# Nanobody design against a bacterial YlbF family regulator

The target was a bacterial YlbF family regulator: MAGVEILDAIAEKAREIGRLLSRTPEYESLKRANQQLGEDREAVTDMNRLAELEQQITSDLRSGNEPSAEVQEEYGSLAEQLQQRTAYQSVVAAQSNFERVMARINEEIARGIESGEQSRIILP

The starting nanobody, numbered sequentially along its chain, was: QLQLVESGGGLVQAGGSLRLSCTASGSSLSMGWFRQGPGKEREFVAVISLLGGTTYYVDSVKGRFTISRDNAKNTLYLQMNSLKSEDTAVYYCAASKKGLLANLYWGKGTRVTVSS

The two are predicted to dock like this:
Amino acid sequence: MAGVEILDAIAEKAREIGRLLSRTPEYESLKRANQQLGEDREAVTDMNRLAELEQQITSDLRSGNEPSAEVQEEYGSLAEQLQQRTAYQSVVAAQSNFERVMARINEEIARGIESGEQSRIILP
Amino acid sequence: QLQLVESGGGLVQAGGSLRLSCTASGSSLSMGWFRQGPGKEREFVAVISLLGGTTYYVDSVKGRFTISRDNAKNTLYLQMNSLKSEDTAVYYCAASKKGLLANLYWGKGTRVTVSS
């Protein structure tokens, strides 16, 4: 029963962290960037086609087959076009910024684990 | 010319875990992992696309391997859990500037040996 109670307490802290994360500028920017990208009809069309091509390419690879040059060329052309769109570039930047926030949280968790171990190994 | 350097290979017992890393000298549209087991042809393992971070895996590793990347560091990762002896191979990092694994640049490889 003590292990279940500790896990419940950890889960509650994690939800608190999530609520704070939702108020960060990094999260707000990522949310806005995703909304703007989803409203760009041409970008959405290209992203859907890229997903189809990725499925074709990976299906070939799983079967041990060489993906066709035409499919790869279409993929590369659409990917290049998408990367030039401001809405896509904004999502990439916002995602990178939010990932840095998440990395910091992981670092703080690791520090907390280390502190807990050191407290149990205190010698007079 | 895109250069790829893998690390993290080694000897591990079945059921164990390893994390492979690959650092690229520049950006690319996609990065992935291939492997070549003893006496076998090089086979696709996993790919992650730059555009959406979409990941694809060969069926034999689904649920056990996780591909990820850090675009700021141009670094690709492969977390390998629940390793089996059939996962023994030289693992190659690969990257493409033109498509999803087209005209690949290759790393030198890192050896993973899974002992029973």

Every structure and every effect on binding described here came from a computer model's predictions, and none was measured.

## The binder's CDR2 and CDR3 loops

The first variant combined S to G at position 49, in CDR2, with G to K at position 99, in CDR3, and it underperformed the starting design in silico. One change removed a hydroxyl and the other added a long, positively charged side chain. Neither design could be placed reliably on the target, so no contacts explained the difference.

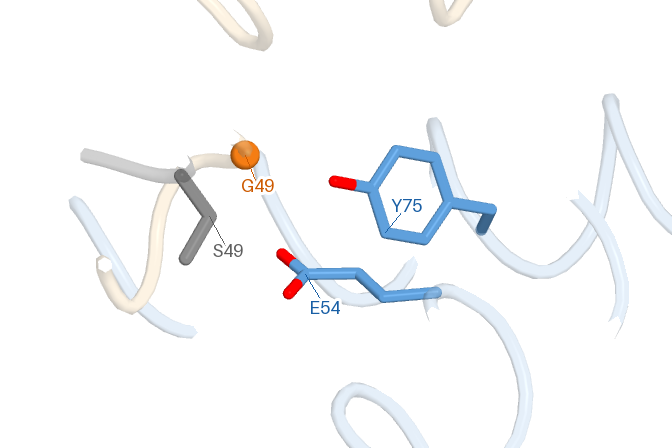
S to G at binder position 49, with the old side chain in gray, the new residue in orange, and target E54 and Y75 in blue. Only one of the repeated predictions is pictured each time, with dashes for its possible hydrogen bonds; some don't hold up in repeat predictions, and the text doesn't count them.

Changing L to M at position 100, in CDR3, also gave a variant that underperformed in silico. Methionine kept the site hydrophobic but replaced a branched side chain with a more flexible one. The binding arrangement stayed uncertain.

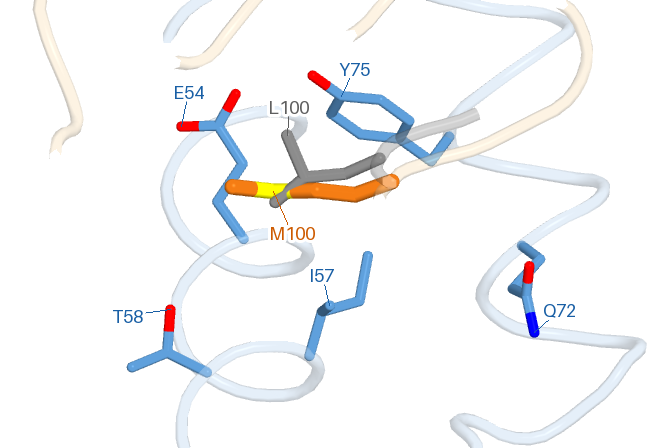
L to M at binder position 100, with target E54, I57, T58, Q72 and Y75.

A variant pairing S to N at position 49 with L to E at position 100 underperformed the start in silico. It brought a larger polar group into CDR2 and a negative charge into CDR3. With no dependable model of the complex, the cause remained open.

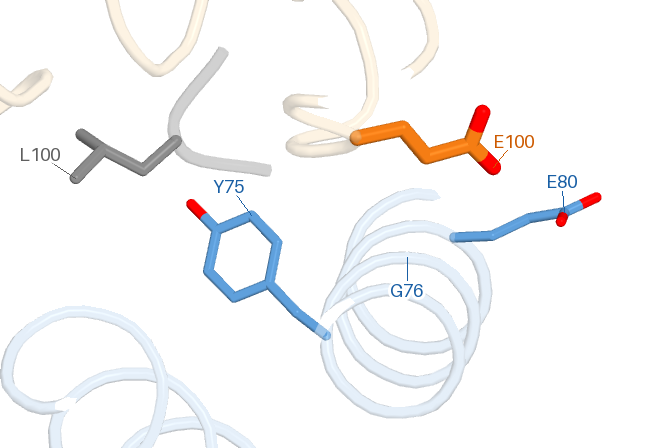
L to E at binder position 100, with target Y75, G76 and E80 and the old binder laid onto the new pose.

G to E at position 99, made alone, likewise underperformed in silico, again without trustworthy contacts. Glycine allows backbone shapes that other residues resist, which may have mattered in this loop. The starting design remained the running best.

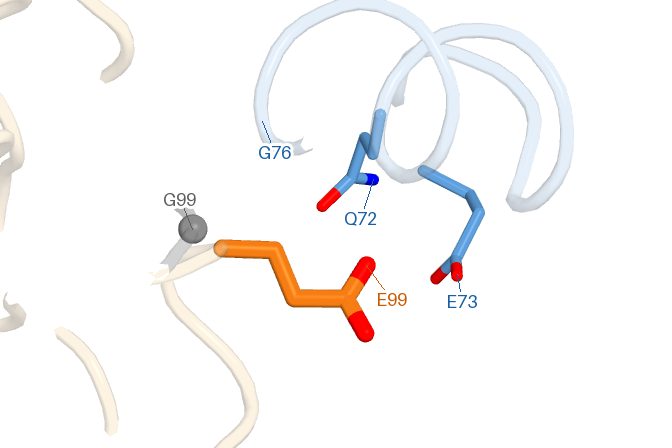
G to E at binder position 99, with target Q72, E73 and G76 and the old binder superimposed on the new pose.

With T to S at position 54, in CDR2, the nanobody outperformed the start in silico and became the running best. The change removed a methyl group while keeping the hydroxyl, and the binder now took up a credible position against the target's helices. Binder S54 only grazed target E54, too little contact to explain the gain, although the smaller residue may have let the loop settle more easily.

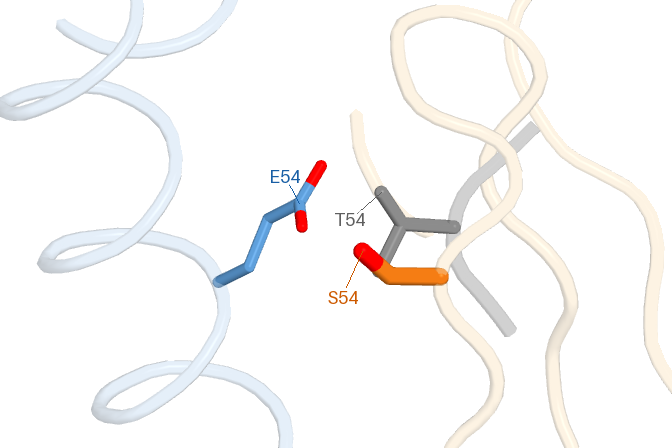
T to S at binder position 54, with target E54.

## The target surface around Y75 and Q83

The next variant added G to Y at position 99 and L to M at position 100, and in silico it underperformed the running best by a wide margin. Binder G99 had brushed target Q72 and Y75. Binder L100 had rested against target E54, I57 and Y75, with a backbone hydrogen bond to Q72. Afterward, the placement became unreliable. Tyrosine may have crowded a close approach, but methionine had already been unfavorable alone, so either change could have contributed.

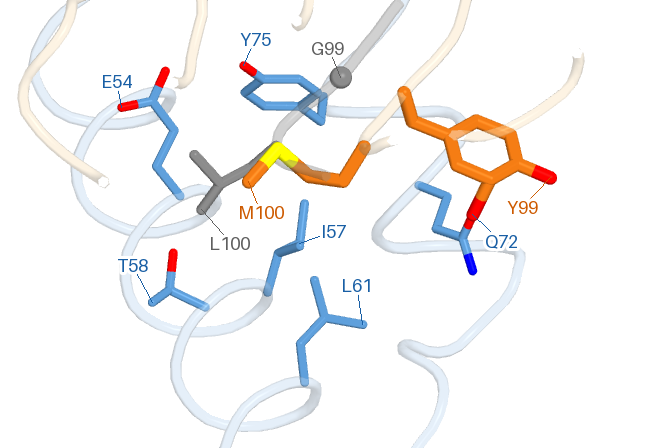
G to Y at binder position 99 and L to M at position 100, with target E54, I57, T58, L61, Q72 and Y75.

Together, S to L at position 49 and G to R at position 99 underperformed heavily in silico. Binder S49 had formed a hydrogen bond to target E54, which a leucine side chain cannot do, and arginine added bulk where glycine had skimmed target Q72 and Y75. Either could explain why the complex lost its defined arrangement.

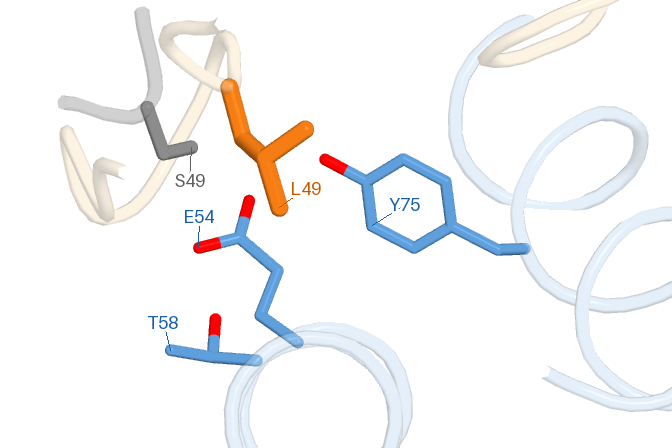
S to L at binder position 49, with target E54, T58 and Y75.

L to S at position 29, in CDR1, came with L to I at position 51, in CDR2, and the pair outperformed the running best in silico. Binder L29 had made only glancing contact with target A79 and Q83, and S29 had no consistent partner. Binder I51 kept the packing that L51 had made against target A79 and Q83, but lost the contact with target L50 and the backbone hydrogen bond to Y88.

These losses did not explain the improvement. Perhaps a polar residue suited the rim of the interface, or isoleucine's branching near the backbone suited the loop. Neither change could be credited separately, and both were carried forward with S54.

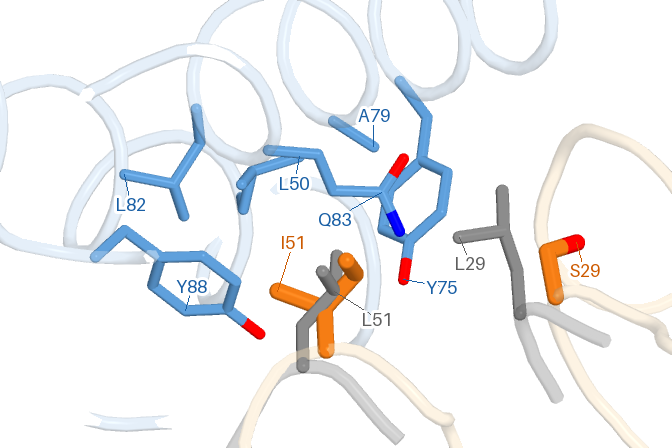
L to S at binder position 29 and L to I at position 51, with target L50, Y75, A79, L82, Q83 and Y88.

## The target patch around I57 and L61

Two CDR3 changes, L to I at position 100 and A to D at position 102, gave a variant that greatly underperformed in silico. Binder I100 kept leucine's partners, D102 lay against target Q72 as alanine had, and binder K98 even gained a salt bridge to target E73. The contacts therefore did not account for the drop. A poorer fit for isoleucine and the cost of shielding aspartate from water were both possible causes.

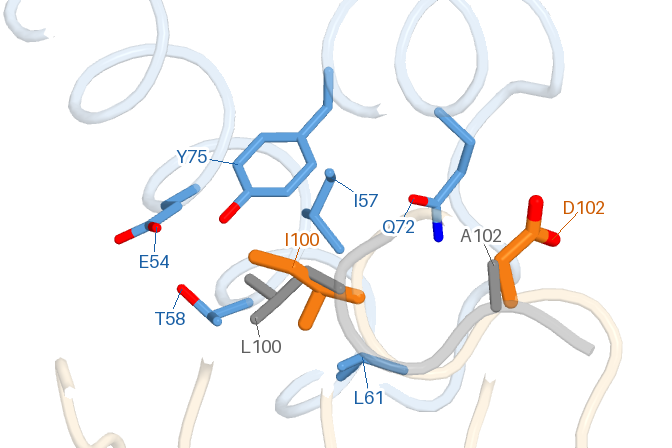
L to I at binder position 100 and A to D at position 102, with target E54, I57, T58, L61, Q72 and Y75.

The single change L to H at position 100 underperformed sharply in silico and left the binder's position in doubt. Leucine had met target I57, the ring of Y75 and E54, whose side chain has a nonpolar stem. A flat, polar histidine ring probably matched that surface less well.

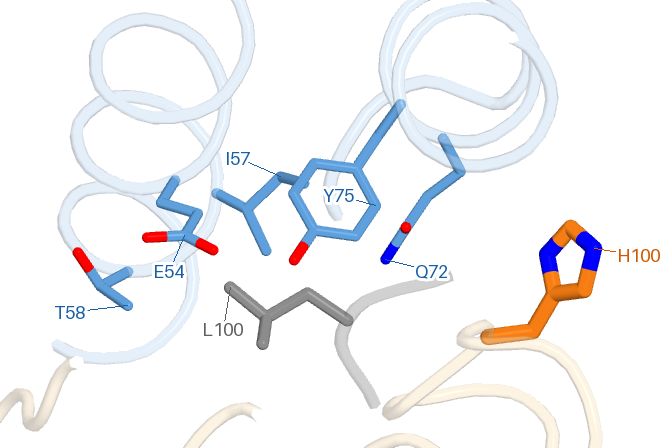
L to H at binder position 100, with target E54, I57, T58, Q72 and Y75 and the variant laid onto the earlier design's pose.

When Y to Q at position 56, just past CDR2, was combined with L to V at position 101, in CDR3, the variant strongly underperformed in silico. Binder Y56 had hydrogen-bonded to target E54 while lying against E54 and T58, and binder L101 had leaned on target L61. No convincing complex remained. Both replacements were smaller, so lost packing along this helix was a plausible cause, though their effects could not be separated.

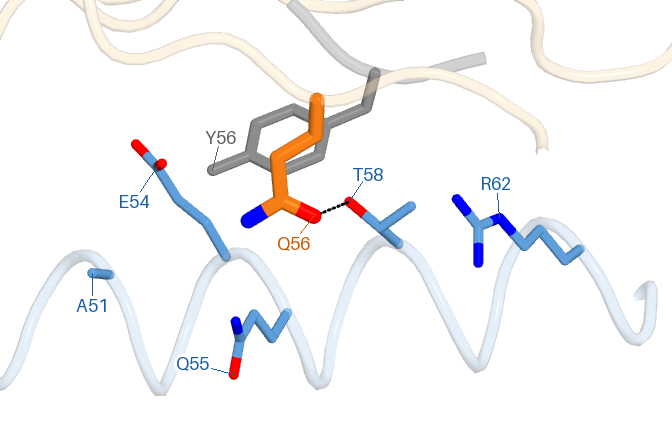
Y to Q at binder position 56, with target A51, E54, Q55, T58 and R62.

L to I at position 100 was then made alone, and it underperformed the running best in silico by a large margin. Leucine's contacts with target E54, I57, Q72 and Y75 gave way to an uncertain arrangement. Because the two residues share size and hydrophobic character but branch at different carbons, the result suggested that this site depended on shape. That reading also fitted the results for methionine and histidine.

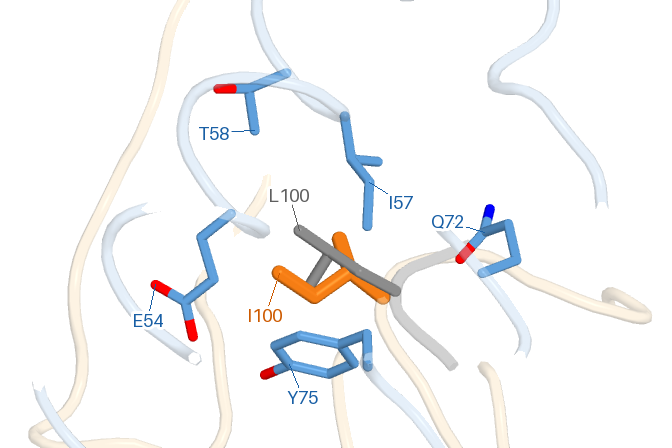
L to I at binder position 100, with target E54, I57, T58, Q72 and Y75.

## The tip of CDR2

G to L at position 52 outperformed the running best in silico by a large margin. Binder G52 had offered only a backbone hydrogen bond to target Y88, whereas leucine nestled against target M47, L50, A51 and E54. Nearby, binder I51 gained a backbone hydrogen bond to target Y88, and binder S54 gained a hydrogen bond to target E54. Leucine probably covered a largely nonpolar stretch of helix while aligning its neighbors for polar contacts. This variant became the running best.

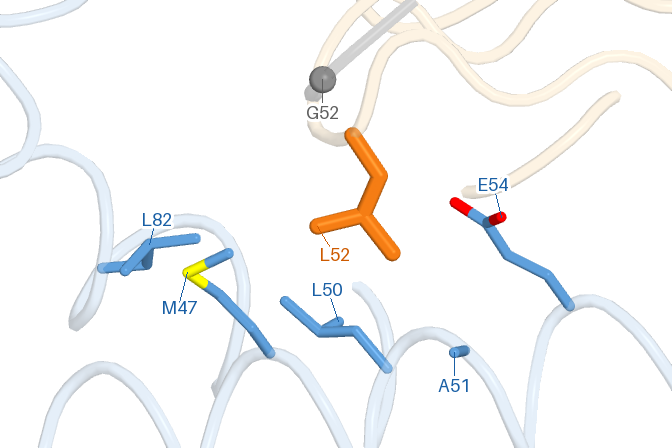
G to L at binder position 52, with target M47, L50, A51, E54 and L82.

A variant carrying I to W at position 51 and Y to N at position 56 underperformed severely in silico. Tryptophan retained the contact with target A79 and the backbone bond to Y88, but traded packing against Q83 for Y75 and Y88. Asparagine touched and hydrogen-bonded to target T58, while tyrosine's interactions with target E54 disappeared. The bulky indole, the lost grip on E54, or both may have been responsible.

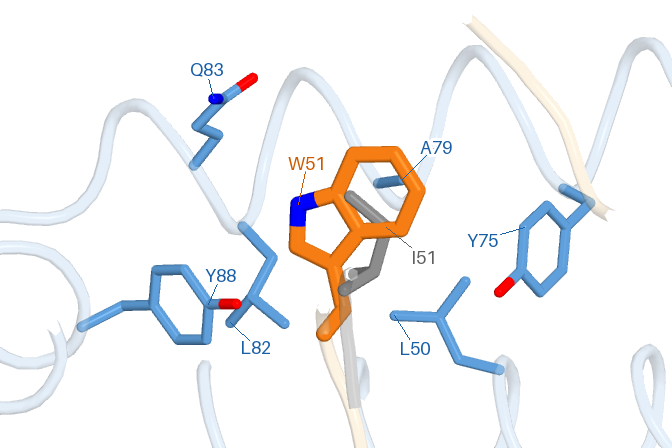
I to W at binder position 51, with target L50, Y75, A79, L82, Q83 and Y88.

Combining S to F at position 29 with L to G at position 52 produced a design that far underperformed the running best in silico. Phenylalanine, like serine, found no lasting target partner. Glycine gave up leucine's packing and merely grazed target Y88. Binder I51 picked up contacts with target L50, L82 and Y88 but lost its backbone bond to Y88, and binder S54 lost its bond to target E54. Undoing the earlier gain at position 52 was the likeliest cause, although F29 was not tested alone.

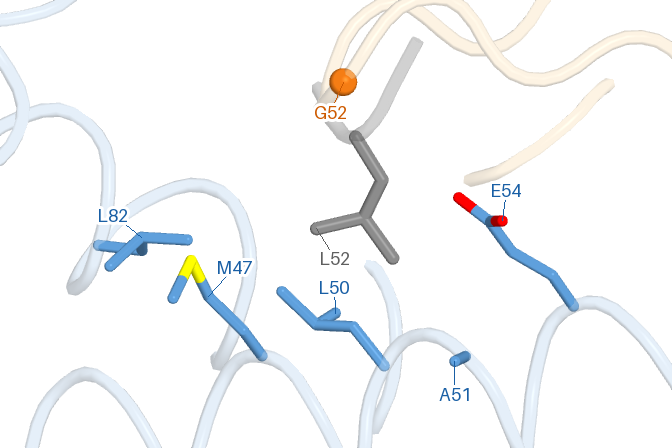
L to G at binder position 52, with target M47, L50, A51, E54 and L82.

With L to N at position 52, the nanobody underperformed greatly in silico. Asparagine formed a hydrogen bond to target E54, but the packing along target M47, L50, A51 and E54 vanished, as did binder S54's hydrogen bond. Since asparagine has a roughly leucine-like outline, this pointed to a need for nonpolar surface at the site.

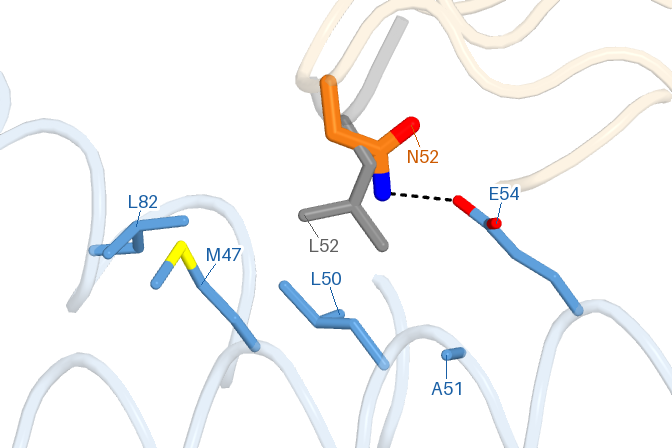
L to N at binder position 52, with target M47, L50, A51, E54 and L82.

## The whole interface

The best design overall carried L to S at position 29, L to I at position 51, G to L at position 52 and T to S at position 54. It far outperformed the start in silico, and its interface was predicted with confidence.

Its sequence was: QLQLVESGGGLVQAGGSLRLSCTASGSSSSMGWFRQGPGKEREFVAVISLILGSTYYVDSVKGRFTISRDNAKNTLYLQMNSLKSEDTAVYYCAASKKGLLANLYWGKGTRVTVSS

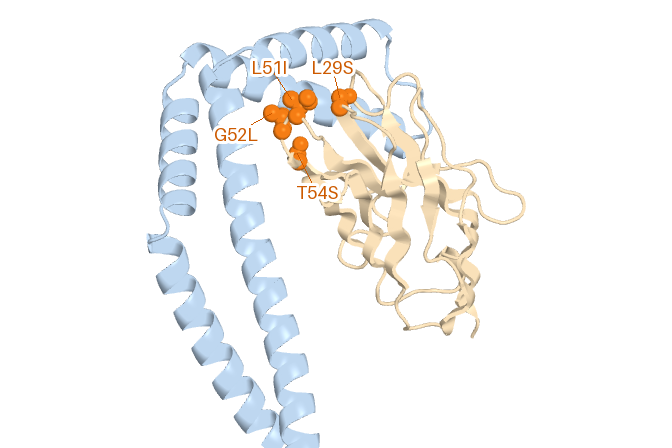
The whole final complex, with the target in pale blue, the binder in pale orange and the side chains that differ from the start as orange spheres.

The predictions favored a binder that laid aliphatic side chains along the target's helices. These were binder L52 on target M47, L50 and A51, binder I51 on target A79 and Q83, binder L100 on target I57 and Y75, and binder L101 on target L61. They also favored hydroxyl groups around target E54, supplied by binder S49, S54 and Y56, with S49 also bonding to target Y75.

Backbone hydrogen bonds linked binder I51, Y57 and L100 to target Y88, R62 and Q72, respectively. Binder F44 met target L61 and R62, binder A102 met target Q72, and binder K98 lay against target G76 with a salt bridge to E80, although the individual worth of these contacts was not tested.

The predictions disfavored glycine or asparagine at binder position 52 and every replacement tried for L100, even the similar isoleucine. They also argued for keeping glycine at position 99. Variants that replaced binder S49, Y56, L101 or A102, or put tryptophan at position 51, underperformed too, but each carried a second change, so those cautions were less certain.